# Mutating a nanobody against a Roseateles DUF3297 family protein

Target, a DUF3297 family protein from Roseateles (possibly one domain of it): MSDTAAKPELPDHLSVDPRSPHYNAAVVEFDIGIRFNDKERFDVEEYCLSEGWIKVPVGRKVDRQGRPLTIKLKGKVEAFYK

Starting nanobody: QVQLQESGGGLVQAGGSLRLSCAASGSTGKFARMGWYRQAPGKQREFVAISYGGSTSYAGSVKGRFTISRDNAKNTVYLQMNSLEPEDTAVYYCNVFRTLQDYWGQGTQVTVSA

In the starting model, the binder's CDR3 paired with the target backbone at F42 and V44, next to a hydrophobic patch around L14, I34 and Y47. The target's acidic D31 and E45 lay nearby, while CDR2 and the framework faced its loop from P57 to P68. Numbering is sequential along each chain rather than an antibody scheme.

All structures and binding effects here were computed, not measured. Each mutation was made in the best binder so far, called the parent sequence.

## Trial 1: L100->Y

L100->Y in CDR3 was predicted to be severely damaging. The leucine had rested against target L14, S15, V16, I32, I34 and Y47. The tyrosine variant could not be placed reliably, so its contacts are unknown, but a large ring with a polar tip may not fit this patch.

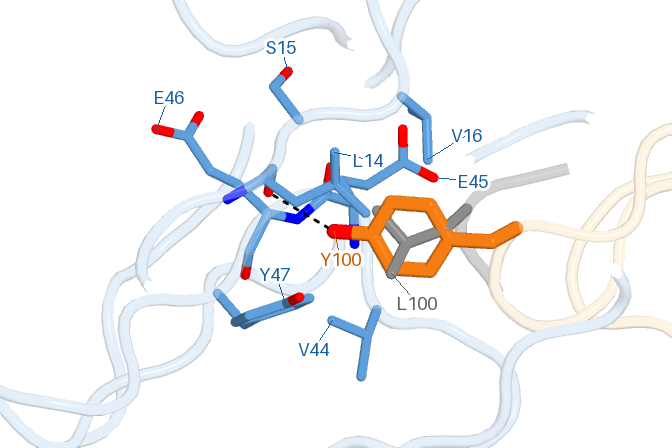
L100->Y near target L14, V16 and Y47, with the old side chain gray, the new one orange and target residues blue. Only one of the repeated predictions is pictured each time, with dashes for its possible hydrogen bonds; only those that persist from model to model count as bonds in the text.

## Trial 2: L100->I

L100->I was predicted to be tolerated, with no clear gain, so leucine stayed. Isoleucine touched less of the patch but retained target L14 and Y47 and the backbone hydrogen bond to V44. An aliphatic side chain of the same size apparently sufficed.

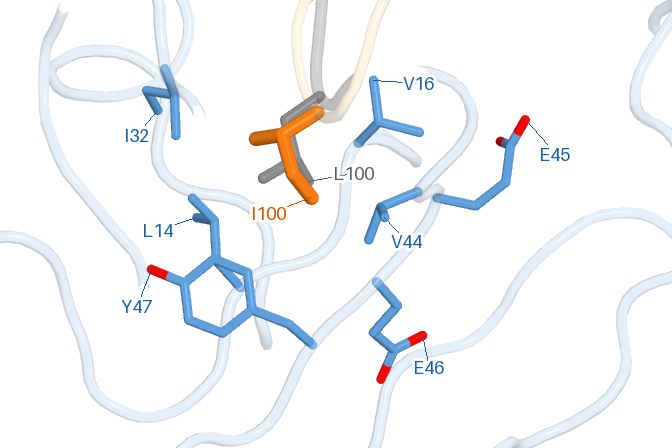
L100->I with target L14, V44 and Y47.

## Trial 3: D102->R

D102->R in CDR3 left predicted binding about the same and was not kept. Aspartate had only grazed target V16, whereas arginine lay against it and formed a salt bridge with target E45. The contacts do not explain why this brought no benefit.

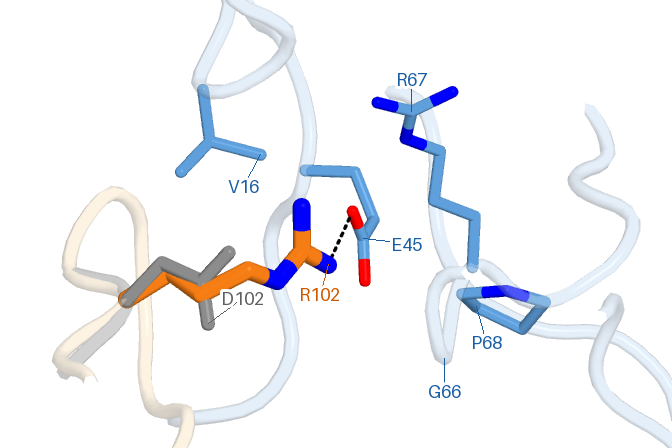
D102->R with target V16, E45 and R67.

## Trial 4: T99->M

T99->M in CDR3 was predicted to impair binding. Threonine had contacted target I34, F42 and V44 and hydrogen-bonded to the backbone from R41 to V44. No dependable model emerged for methionine, which is longer and has no hydroxyl, and so may have disturbed this close pairing.

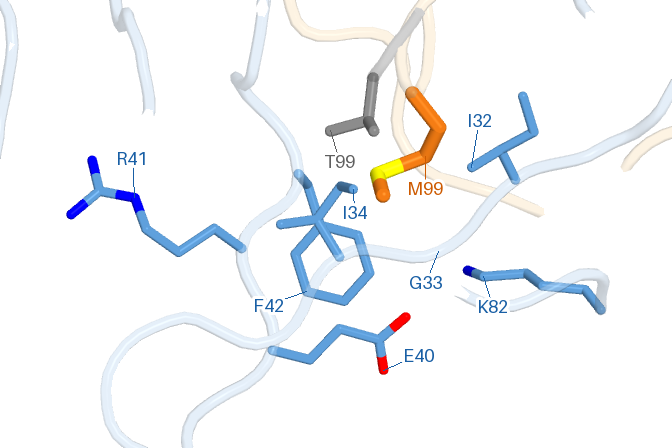
T99->M with target I34, R41 and F42.

## Trial 5: K30->R

With K30->R in CDR1, the modelled interaction was essentially unchanged, and lysine stayed. Neither residue made lasting contact with the target, and the swap preserved the positive charge.

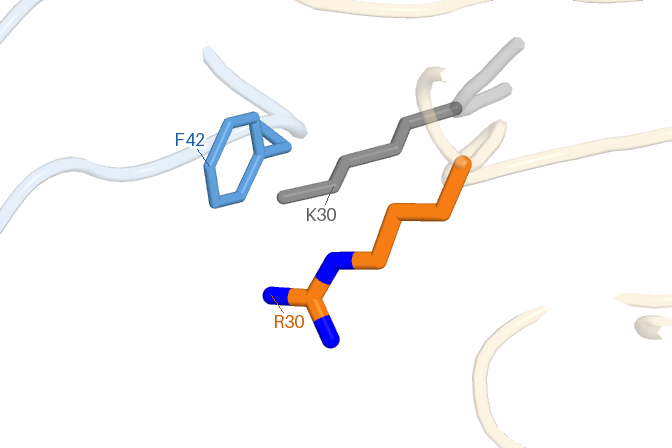
K30->R with target F42.

## Trial 6: S55->Y

S55->Y in CDR2 gave a predicted gain and entered the parent sequence. Serine had touched target R60, and tyrosine covered G59 as well. The binder's Y52 also gained contact with R60 and a hydrogen bond to the G59 backbone, while its Y37 switched backbone partners from target G66 to Q65. A broad ring plausibly suits this loop, where glycine leaves the backbone exposed and arginine offers a long side chain to lean on.

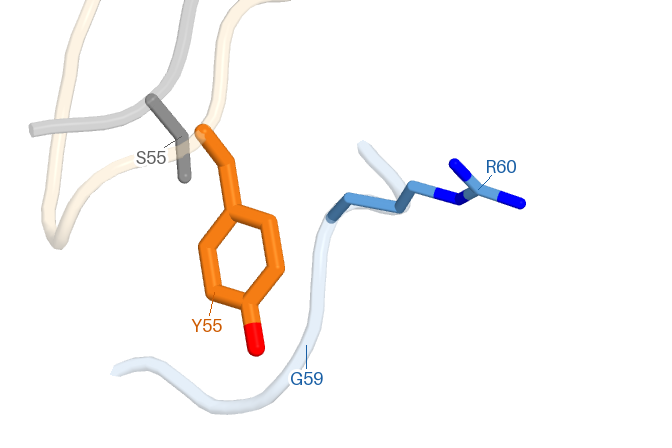
S55->Y with target G59 and R60.

## Trial 7: Q101->K

Q101->K in CDR3 was predicted to improve binding greatly and joined Y55 in the parent sequence. Glutamine had hydrogen-bonded to the backbone of target V28 and F30. Lysine instead lay along E29, bonded to its backbone and formed a salt bridge with D31. Placing a positive charge in this acidic stretch probably drove the gain, even though the binder's T99 lost some contact with target F42 and D43.

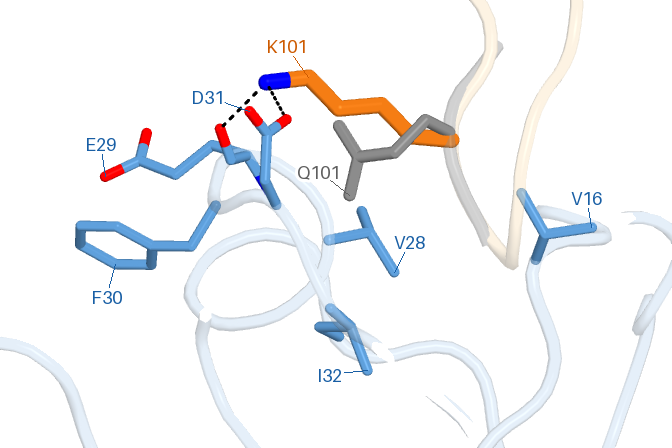
Q101->K with target V28, E29, F30 and D31.

## Trial 8: F97->A

F97->A in CDR3 produced a large predicted loss. Phenylalanine had covered target V16, D43, V44 and E45, and alanine held on to none of them. The binder's Y52 also lost its grip on target R60. A methyl group was probably too short to fill the space against the target strand.

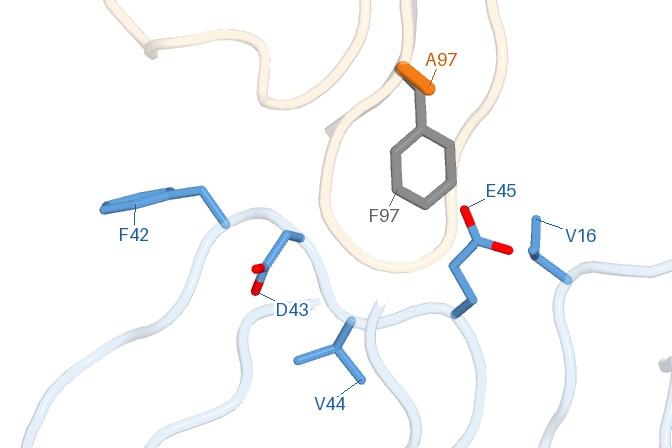
F97->A with target V16, D43, V44 and E45.

## Trial 9: L100->V

The L100->V variant was expected to be a weaker binder. Valine preserved the backbone bond to target V44 and contact with L14 and E45. It picked up side-chain contact with I32 and V44 but lost S15, I34 and Y47. Alongside the tyrosine and isoleucine results, this suggested a pocket sized for leucine or its isomer.

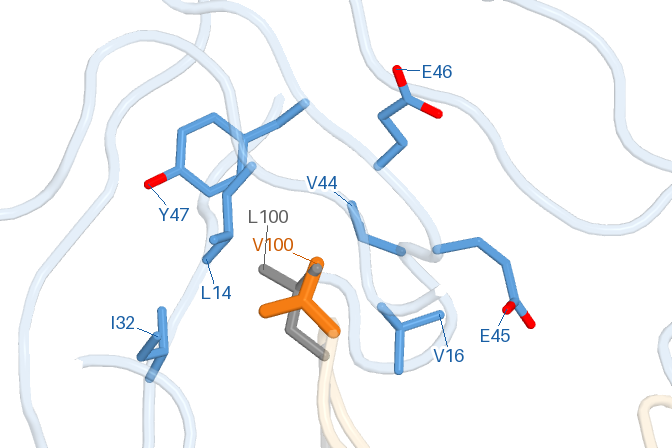
L100->V with target L14, I32, V44 and Y47.

## Trial 10: I50->W

I50->W in CDR2 was predicted to be neutral and was not carried forward. Isoleucine had only brushed target V62 and G66, while tryptophan pressed against R60, V62 and P68 and hydrogen-bonded to the G66 backbone. Its neighbors rearranged, with binder F47 losing target Q65 and binder Y52 trading its bond to G59 for one to D43. Those shifts may have offset the added surface.

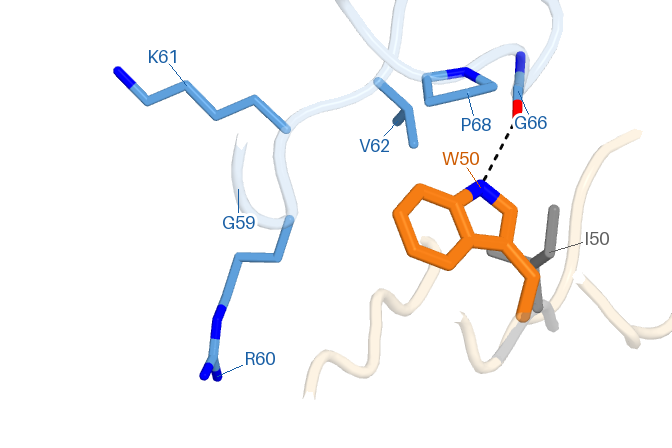
I50->W with target R60, V62, G66 and P68.

## Trial 11: Y55->D

Y55->D made the modelled interaction much weaker. Aspartate still touched target R60 but formed no salt bridge with it, and the contact with G59 disappeared. As with the original serine, a small polar residue seemed a poor substitute for the ring, even one with a charge opposite to the arginine's.

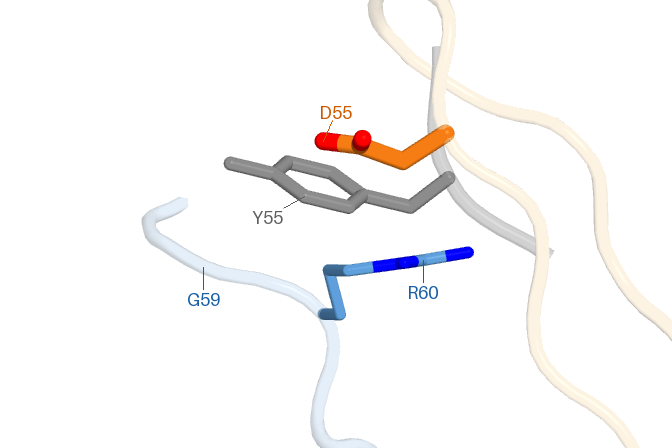
Y55->D with target G59 and R60.

## Trial 12: Y103->H

Y103->H in CDR3 was predicted to be tolerated, without displacing the parent sequence. Tyrosine had hydrogen-bonded to target D31, and histidine made no persistent contact. That bond evidently mattered little, perhaps because the binder's K101 already engaged D31.

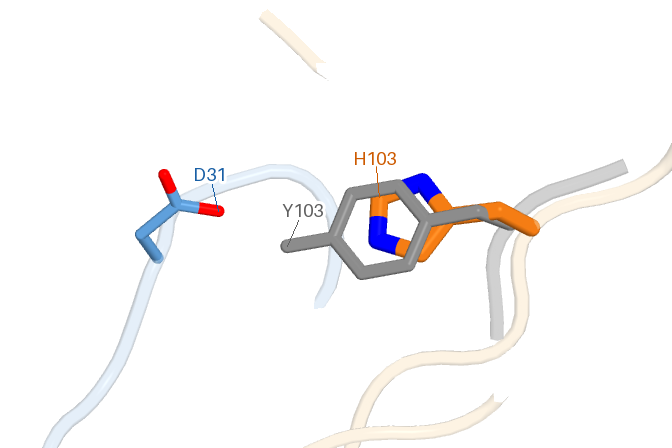
Y103->H with target D31.

## Trial 13: Y52->F

Y52->F in CDR2 made little predicted difference, and tyrosine was retained. Phenylalanine lost the hydrogen bonds to the backbone of target G59, R60 and K61, but still sat against P57, R60, V62 and P68. The ring therefore appeared to matter more than the hydroxyl.

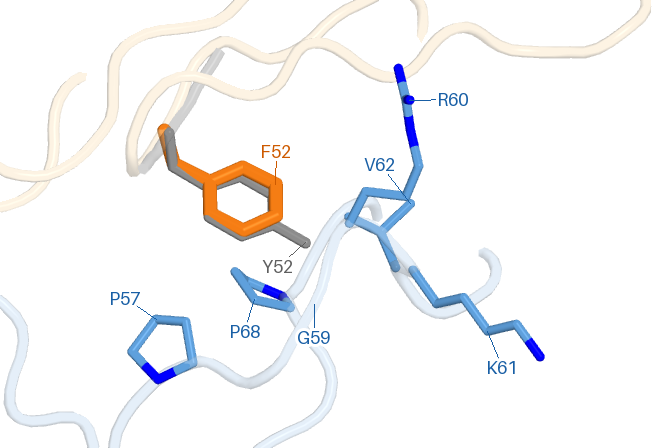
Y52->F with target P57, R60, V62 and P68.

## Trial 14: S57->D

S57->D in CDR2 was predicted to be damaging. Both residues touched target V62, and aspartate added a hydrogen bond to its backbone, but the binder's Y52 lost its bond to the R60 backbone. The cost of stripping water from a carboxylate beside a valine may have outweighed the new bond.

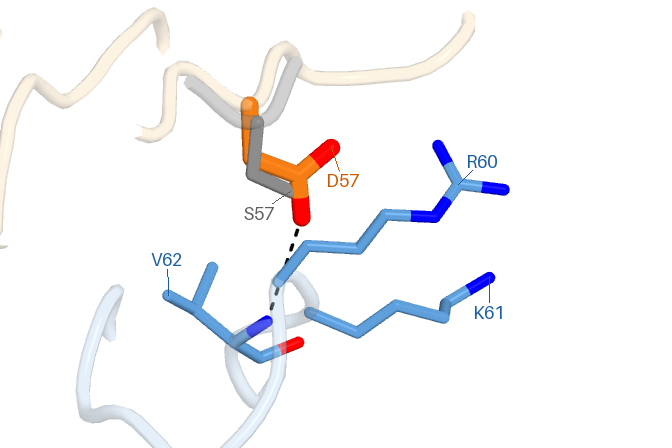
S57->D with target R60, K61 and V62.

## Trial 15: F97->M

F97->M was predicted to be advantageous and became part of the parent sequence, alongside Y55 and K101. Of phenylalanine's partners, target V16, D43, V44 and E45, methionine kept only E45. The binder's K101 gained contact with target V28, and its T99 lost a bond to the R41 backbone. These contacts alone do not explain the gain. Possibly a flexible chain supplied the bulk that alanine lacked while letting CDR3 settle better than the rigid ring did.

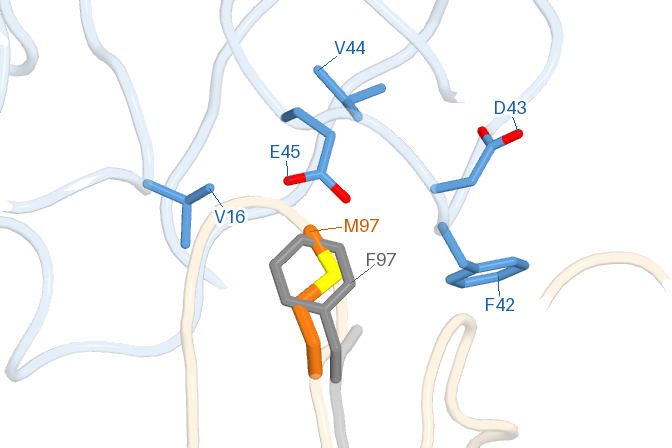
F97->M with target V16, D43, V44 and E45.

## Trial 16: I50->P

I50->P resulted in a predicted loss. Proline made firmer contact with target V62 and G66 than isoleucine had, but the binder's Y52 came away from target R60. Unlike isoleucine or tryptophan, proline lacks a backbone NH and restricts the chain's geometry, so it may have distorted the strand leading to Y52.

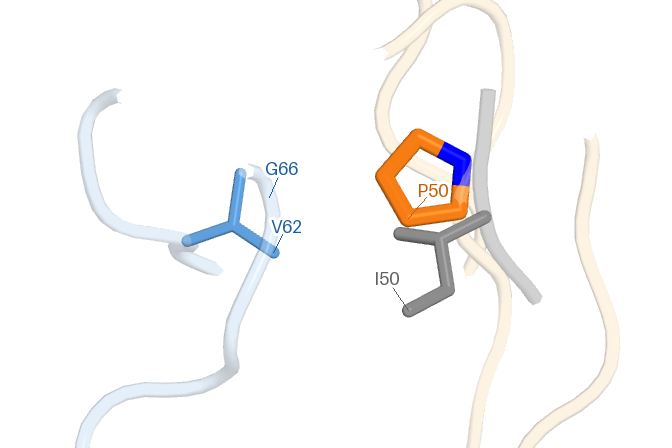
I50->P with target V62 and G66.

## Trial 17: R33->H

The R33->H variant, in CDR1, was expected to be a far weaker binder. Histidine preserved contact with target P68 but reduced the salt bridge with E45 to a hydrogen bond. Since histidine is shorter and mostly uncharged, the loss pointed to the value of that ion pair, even though the arginine had sat close to the like-charged target R67.

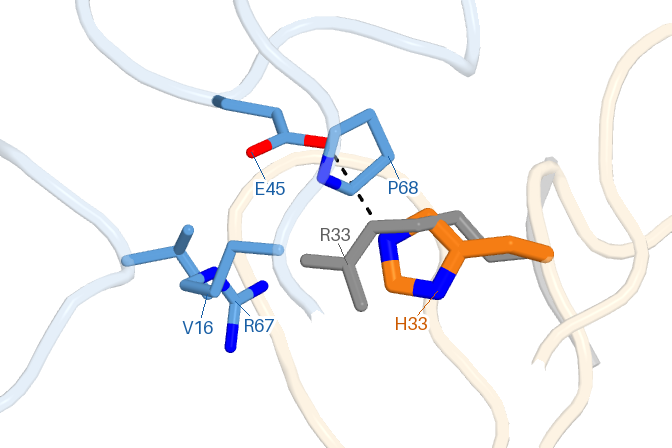
R33->H with target E45, R67 and P68.

## The final design

The best design was S55->Y + Q101->K + F97->M, which was predicted to bind much more strongly than the starting nanobody and had a confidently modelled interface.

Final sequence: QVQLQESGGGLVQAGGSLRLSCAASGSTGKFARMGWYRQAPGKQREFVAISYGGYTSYAGSVKGRFTISRDNAKNTVYLQMNSLEPEDTAVYYCNVMRTLKDYWGQGTQVTVSA

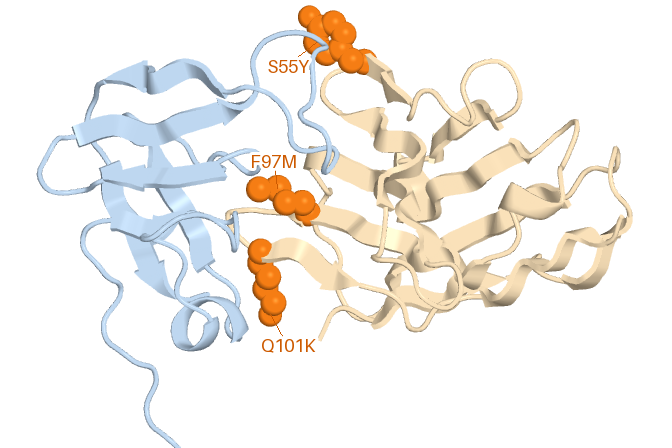
The final complex, with the target pale blue, the binder pale orange and the side chains that differ from the start as orange spheres.

## What this target wants from a binder

The predictions favor a CDR3 that pairs with the target backbone at F42 and V44, with threonine at binder position 99 and leucine or isoleucine at 100 to fill the patch around target L14 and Y47. Position 97 seems to need some bulk, with methionine preferred to phenylalanine. They also favor positive charges facing the target's acids, namely binder R33 at E45 and binder K101 at D31. Along the target's P57 to P68 loop, aromatic rings at binder positions 52 and 55 look best.

The binder substitutions that the predictions argue against are tyrosine or valine at 100, methionine at 99, alanine at 97, histidine at 33, proline at 50 and aspartate at 55 or 57. Extra contacts alone did not ensure a predicted gain, as arginine at 102 and tryptophan at 50 showed.